# Stepwise changes to a minibinder for an isocitrate lyase/phosphoenolpyruvate mutase family protein

The target is an isocitrate lyase/phosphoenolpyruvate mutase family protein from Enterobacteriaceae.

Target sequence: LLGHEDALQETILRGQSYKAAGADGLFVPCLTSEKDISLIAEATDLPLNVMCMPDLPSFDRLKRAGVNRISMGNFVHSAMQSTLSDVMHAIRARQSFAGL

Starting binder: ESAAERRIRRYRRLAARAMGLDESQVTVFDFDDGSPFAPPAKVDPDELYIDINLDPDGLYNGYYFYDANGNVFVVDPRQ

Here is the predicted structure of the unmutated complex.
Amino acid sequence: LLGHEDALQETILRGQSYKAAGADGLFVPCLTSEKDISLIAEATDLPLNVMCMPDLPSFDRLKRAGVNRISMGNFVHSAMQSTLSDVMHAIRARQSFAGL
Amino acid sequence: ESAAERRIRRYRRLAARAMGLDESQVTVFDFDDGSPFAPPAKVDPDELYIDINLDPDGLYNGYYFYDANGNVFVVDPRQ
């Protein structure tokens, strides 16, 4: 709880400092709360970049809250690797290409 | 255009089409291939943009900020 309030305040202070130094955007990787997103965006006057998380609000709500960019990191790479692995394991287990 | 650049363009096109976005709204990175880390320099603030990193290790494990010239500065928020 104290960590949440301290982290939010620290993010705002860092964002304001970055804005003053000429930044045009801010990435906040652990942010999913629409209320916190809006507060940070308003307090820093920076477009926000957030990490794709299952519990993010919808895209329209994110836009209204001040999110301009969503970073997926390597999530797509990981998903493709998992699919490739699953396909190859299934072929190996069947000893056949049936079911592709 | 190199094979690596063509692959990045193909992924960007696929992702944009699947999401219903313009290709300019999607950025694909692959840092293992020598691709520069260059988020879009100027974007429409009223639009939503997506970036995808093909590098298996990823580079987005902390706070960062960027400027209009594409320079990125990573800040670790964990202390």
């Amino acid at each position: 709880l104290l960590g949440h309030e301290d982290a939010l305040q620290e993010t705002i202070l860092r964002g304001q400092s970055y804005k003053a130094a000429g930044a045009d955007g801010l990435f906040v990787p652990c942010l999913t709360s629409e209320k916190d997103i809006s507060l940070i965006a308003e307090a820093t006057d920076l477009p926000l970049n957030v990490m794709c998380m299952p519990d993010l609000p919808s895209f329209d709500r994110l836009k209204r809250a001040g999110v301009n960019r969503i970073s997926m990191g390597n999530f797509v790479h990981s998903a493709m690797q998992s699919t490739l692995s699953d396909v190859m394991h299934a072929i190996r287990a069947r000893q056949s290409f049936a079911g592709l | 255009e190199s094979a690596a650049e063509r692959r990045i363009r193909r992924y960007r096109r696929l992702a944009a089409r699947a999401m219903g976005l313009d290709e300019s709204q999607v950025t694909v990175f692959d840092f293992d291939d020598g691709s520069p880390f260059a988020p879009p320099a100027k974007v429409d603030p009223d639009e939503l943009y997506i970036d995808i990193n093909l590098d298996p290790d990823g580079l987005y494990n902390g706070y960062y900020f960027y400027d209009a010239n594409g320079n990125v500065f990573v800040v670790d928020p964990r202390q």

All structures and rankings here come from prediction, not from measurement.

## Step 1: P56D, Y63E and P77I

With P56D, Y63E and P77I, the design ranks far below the start, which remains the incumbent. Originally, binder Pro56 rests against target His77 and binder Tyr63 against target Pro29, while binder Pro77 has no regular partner. Putting carboxylates in place of two packing rings may be costly, but the variant cannot be placed reliably and no change is isolated.

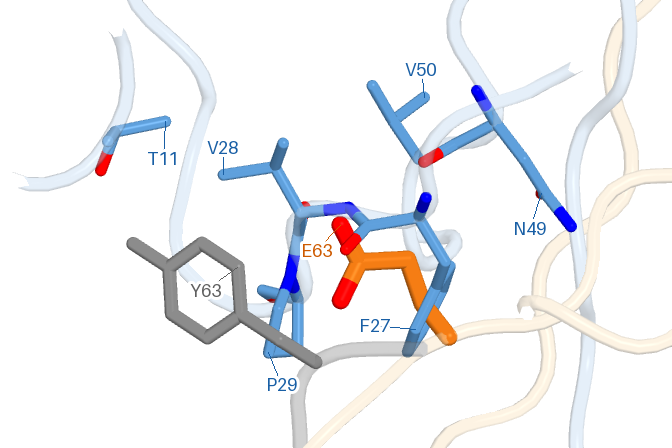
Y63E overlaid on the earlier pose, with the old side chain gray, the new one orange, and target residues including Thr11, Phe27 and Pro29 blue. Throughout, dashed lines are the polar contacts of just the one model drawn; the text goes by what most predictions agree on, which may be fewer bonds.

## Step 2: P40W

P40W ranks lower. The binder's loop proline lies against target Arg69, whereas the much larger tryptophan finds no lasting contact. The binder shifts, picking up target Arg14 and Ala23 through new contacts but losing its backbone hydrogen bonds to target Asn74 and His77.

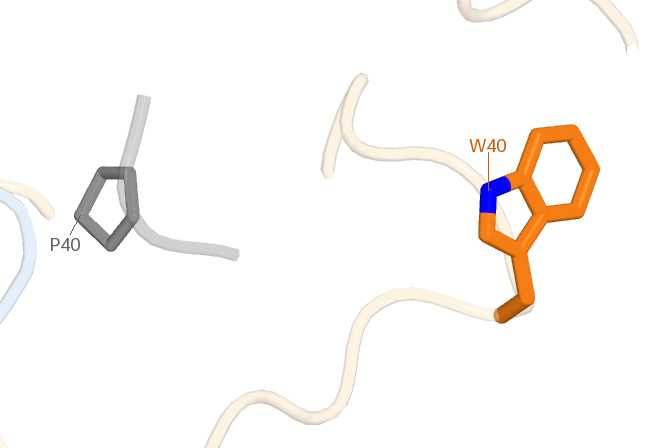
P40W, with the old binder overlaid on the new pose.

## Step 3: Y63F

Computed binding goes down with Y63F. Only a hydroxyl is removed, yet this loop ring leaves target Pro29 and the binder sits differently. The hydroxyl may help orient the ring, though it shows no hydrogen bond in the incumbent.

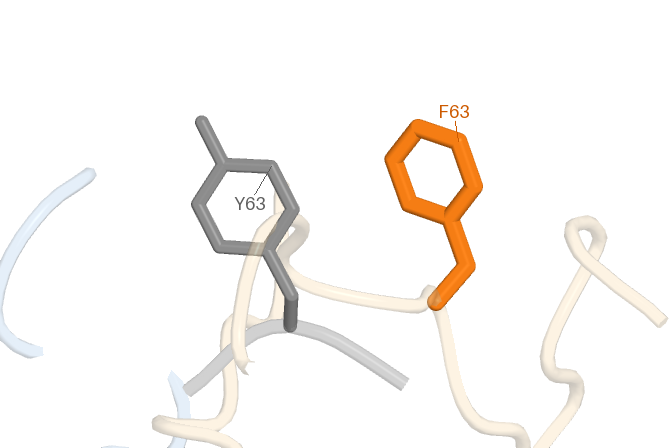
Y63F, with the old binder superimposed on the new pose.

## Step 4: R10A, I52P and G62P

Together, R10A, I52P and G62P rank far lower. Binder Ile52, in the second strand, contacts target Val76. Binder Gly62 only grazes the target, and the helical Arg10 makes no consistent contact. Proline lacks an amide hydrogen and restricts the backbone, so it could distort either strand or loop, but there is no dependable pose to check.

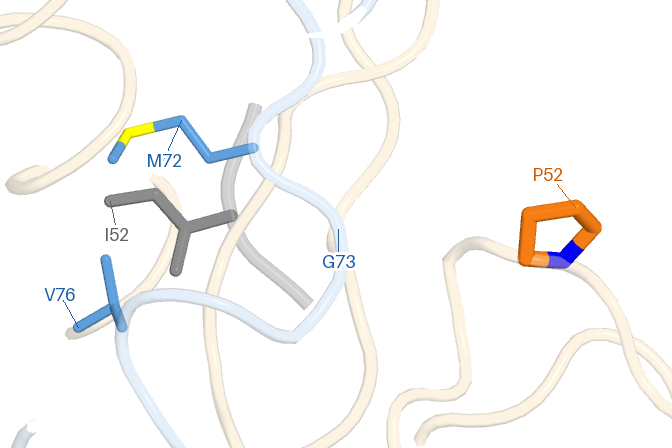
I52P on the earlier pose, beside target Met72, Gly73 and Val76.

## Step 5: D46W

D46W sends computed binding sharply down. The binder's loop aspartate only brushes target Lys63, and with tryptophan the binder's placement becomes uncertain. So slight a contact does not explain the size of the drop.

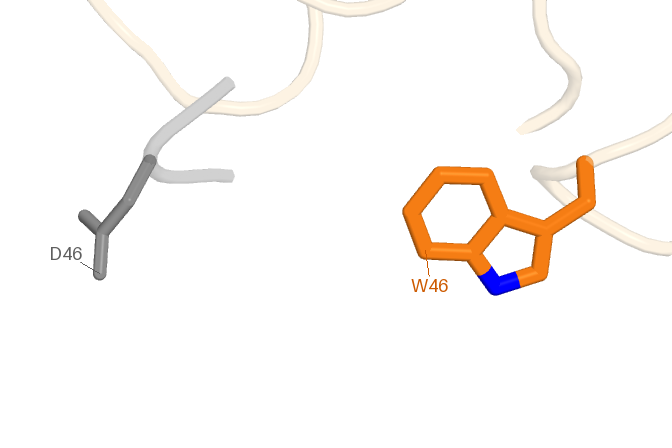
D46W overlaid on the earlier pose.

## Step 6: E47F, A68E and D76Q

The combination E47F, A68E and D76Q ranks much lower. In the incumbent, binder loop residues Glu47 and Ala68 make backbone hydrogen bonds to target Asn68 and Asp24 respectively, while binder Asp76 has no stable partner. A new glutamate near target Asp24 could be repelled, though the variant gives no trustworthy pose.

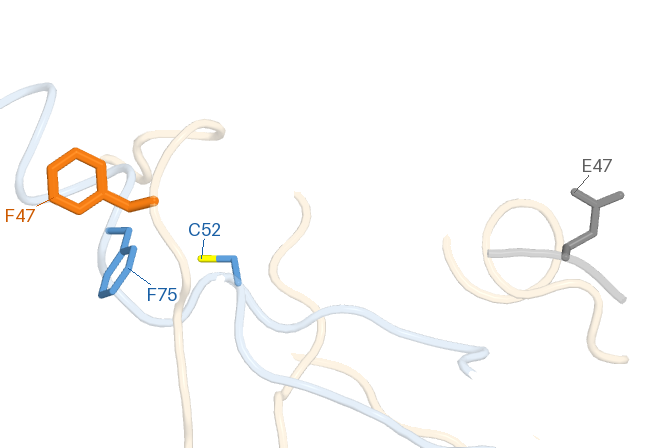
E47F on the earlier pose, with target Cys52 and Phe75.

## Step 7: Y66R

Y66R leaves the ranking about level and is not kept. In the binder's third strand, arginine preserves backbone pairing with target Asp24 and extends it to Ala23. Packing against target Gly25 disappears, as does binder Val75's contact with target Tyr18. The gain and losses may roughly cancel.

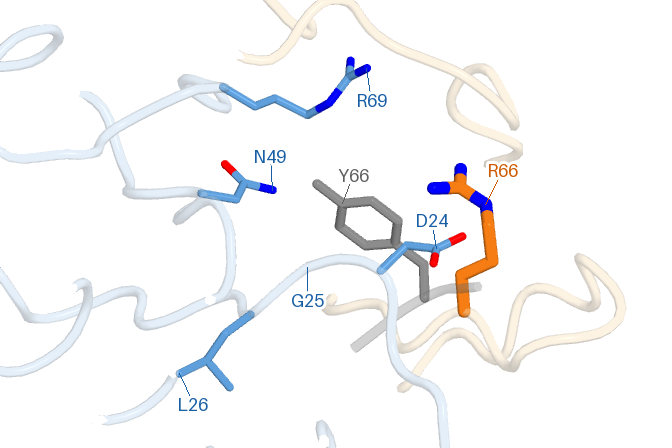
Y66R beside target Asp24, Gly25, Leu26, Asn49 and Arg69.

## Step 8: E47Y

On its own, E47Y ranks far lower. The binder's glutamate makes a backbone hydrogen bond to target Asn68, which tyrosine could in principle keep, yet no reliable pose emerges. Along with step 6, this suggests that an aromatic ring suits this loop position poorly.

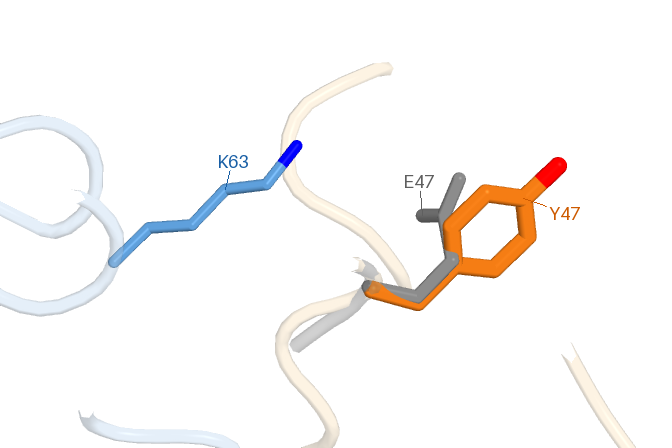
E47Y near target Lys63.

## Step 9: N53P, P56D and Y60P

Computed binding falls steeply with N53P, P56D and Y60P. Binder Asn53 pairs its backbone with target Gly73, while binder Pro56 and Tyr60 lean on target His77 and Phe27. The variant cannot be positioned with confidence, and disturbed strand pairing or lost ring packing could each be responsible.

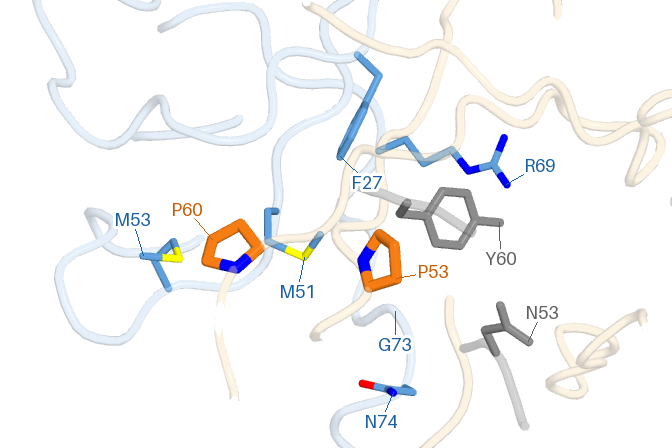
N53P and Y60P on the earlier pose, near target Phe27, Met51, Gly73 and Asn74.

## Step 10: F37P, L59I and F65A

F37P, L59I and F65A rank higher, and all three enter the incumbent. Two previously unengaged binder loop positions now reach the target: Pro37 makes a backbone hydrogen bond to target Arg69, and the branched Ile59 settles against target Asn74 and Phe75. Binder Ala65 still contacts target Tyr18, so a large ring seems unnecessary there.

Binder Gly58 also gains backbone pairing with target Asn74, and binder Tyr63 and Tyr66 reach target Arg14 and Asn49. Hydrogen bonds from binder Asp44 and Glu47 to target Asn68 are lost. The improvement cannot be assigned to any single change.

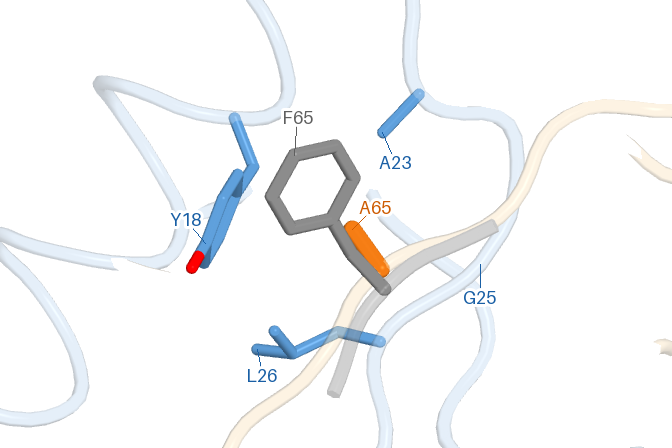
F65A beside target Tyr18, Ala23, Gly25 and Leu26.

## Step 11: V43L, I52L and I59K

Against the new incumbent, V43L, I52L and I59K rank far lower. Binder position 43 stays peripheral, and Leu52 keeps target Val76 but loses Met72. Binder Lys59 gives up target Asn74 and Phe75, and neighbouring Gly58 loses its backbone pairing. Isoleucine's shape and nonpolar character may matter at either site.

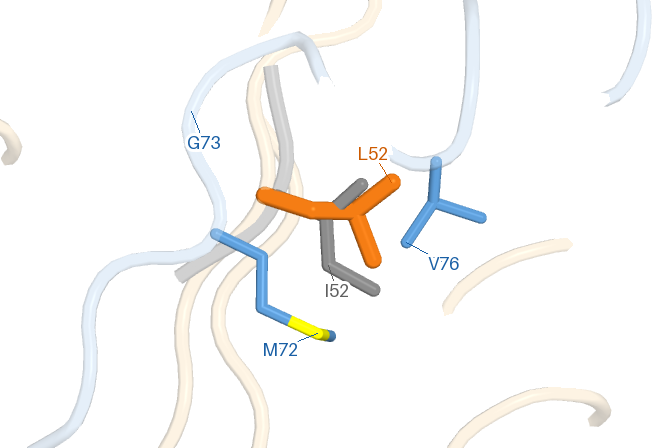
I52L beside target Met72, Gly73 and Val76.

## Step 12: D55S

Computed binding goes up with D55S, which is carried forward. The binder's loop aspartate only skims target Asn74, and serine similarly skims Asn74 and His77. The gains lie elsewhere: binder Tyr64 hydrogen-bonds to target Arg69 and binder Pro77 meets target Ser17, although binder Arg78 nears the like-charged target Arg14. A small neutral residue may let the loop settle better, but the local contacts do not establish that.

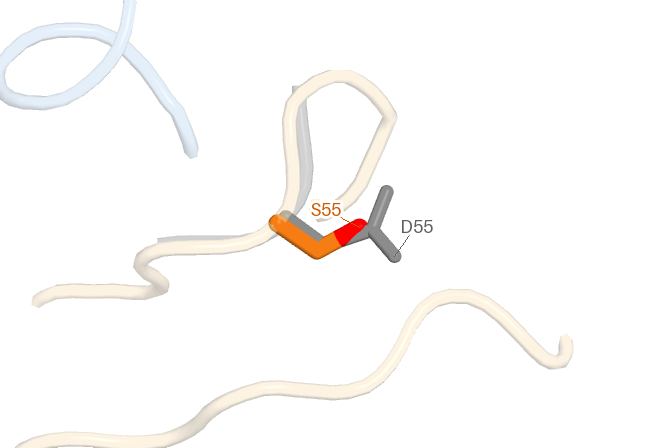
The D55S change in close-up.

## Step 13: I52M, I59N and Y66H

I52M, I59N and Y66H put the design far below the incumbent. Binder Met52 retains target Met72 and Val76. Binder Ile59, now lying against target Met51 and Gly73, becomes a polar asparagine that hardly reaches the target. Binder His66 keeps the backbone pairing but loses tyrosine's packing with target Gly25, Leu26 and Asn49. Reduced packing at these two sites is a plausible cause.

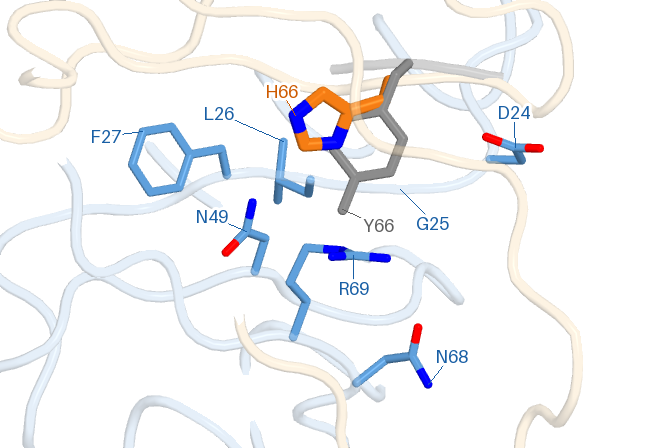
Y66H among target residues including Asp24, Gly25, Leu26 and Asn49.

## Step 14: D46S, Y66L and V75L

A large fall in computed binding follows D46S, Y66L and V75L. Binder Ser46 loses a backbone hydrogen bond to target Lys63, and position 75 remains marginal. Binder Leu66 loses both the ring's packing and the pairing with target Asp24 and Gly25. The pose shifts, perhaps because the third strand is less well anchored.

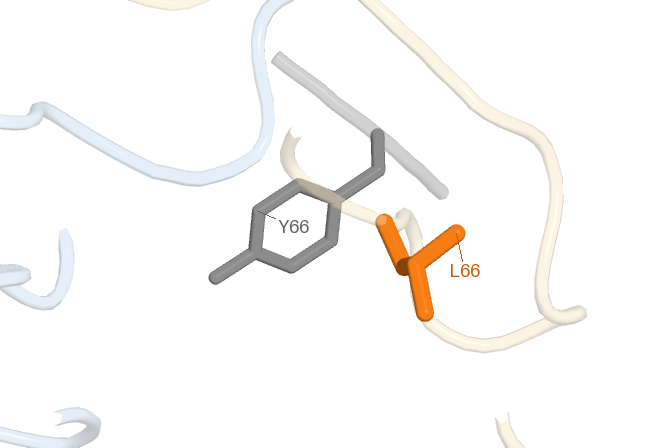
Y66L, with the old binder overlaid on the new pose.

## Step 15: G58Y, A65Y and Y66H

The variant carrying G58Y, A65Y and Y66H ranks much lower. Binder Tyr58 touches target Asn74 but lacks glycine's backbone pairing. In a shifted pose, binder Tyr65 lies along target Asp24, Gly25 and Leu26 instead of Tyr18, and binder His66 comes unpaired. The added bulk may push the strand out of position.

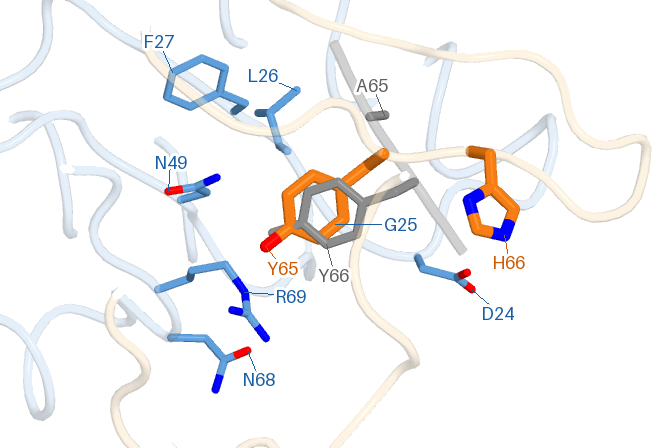
Y66H and A65Y near target Asp24, Gly25, Leu26 and Phe27.

## Step 16: Y60E, Y63E and D76Q

Y60E, Y63E and D76Q lower computed binding. Binder Glu60 makes fuller contact with target Phe27, and binder Glu63 forms a salt bridge with target Arg14, while Gln76 loses aspartate's bridge to that arginine. Also gone are binder Tyr63's hydrogen bond to target Thr11 and its packing across Thr11, Arg14, Val28 and Pro29. The new charge pair apparently cannot cover these losses.

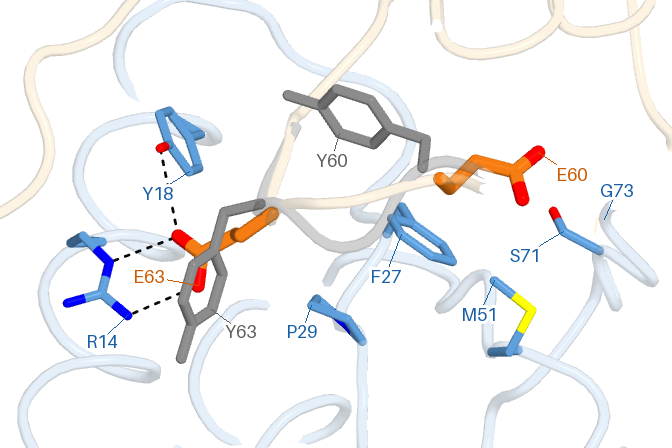
Y63E and Y60E with target residues including Arg14, Phe27, Pro29 and Met51.

## Step 17: R78V

R78V ranks about the same, so the incumbent stays. Near the binder's C-terminus, arginine forms a salt bridge with target Glu10 and touches Ser17, but also sits close to target Arg14. Valine makes no lasting contact, so attraction and repulsion are removed together and may offset each other.

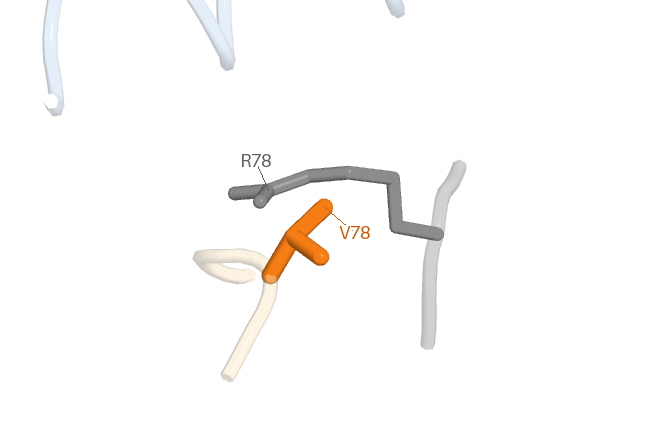
R78V, with the old binder superimposed on the new pose.

## The resulting design and what the target favors

The best design carries F37P, D55S, L59I and F65A. It ranks far higher than the start, and its interface is confidently predicted.

Final binder: ESAAERRIRRYRRLAARAMGLDESQVTVFDFDDGSPPAPPAKVDPDELYIDINLSPDGIYNGYYAYDANGNVFVVDPRQ

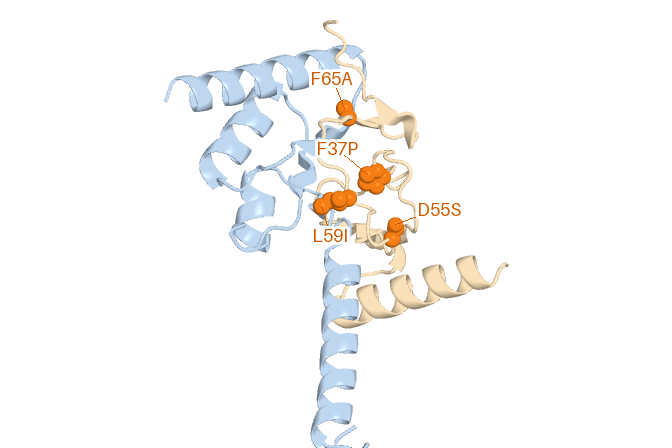
The final complex, with the target pale blue, the binder pale orange and the side chains changed from the start as orange spheres.

The predictions favor a binder built around backbone pairing. Binder Tyr49, Asp51 and Asn53 pair along target Asn68 to Gly73, with Asp51 also forming a salt bridge to target Arg69. Binder Tyr64 and Tyr66 pair with target Phe27, Gly25 and Asp24.

Around that frame, the favored binder has isoleucine at 52 for target Met72 and Val76, and a loop with neutral Ser55, flexible Gly58 and nonpolar Ile59. Tyrosine is preferred at binder position 63, and alanine suffices at 65. Tyr66 is the safer choice, although arginine is tolerated there in the starting design. Of these preferences, those at 52, 58, 59 and 65 rest only on combined changes.

The predictions disfavor large aromatics at binder positions 40, 46 and 47. Less directly, they also argue against proline in the second strand and polar or charged side chains at 59.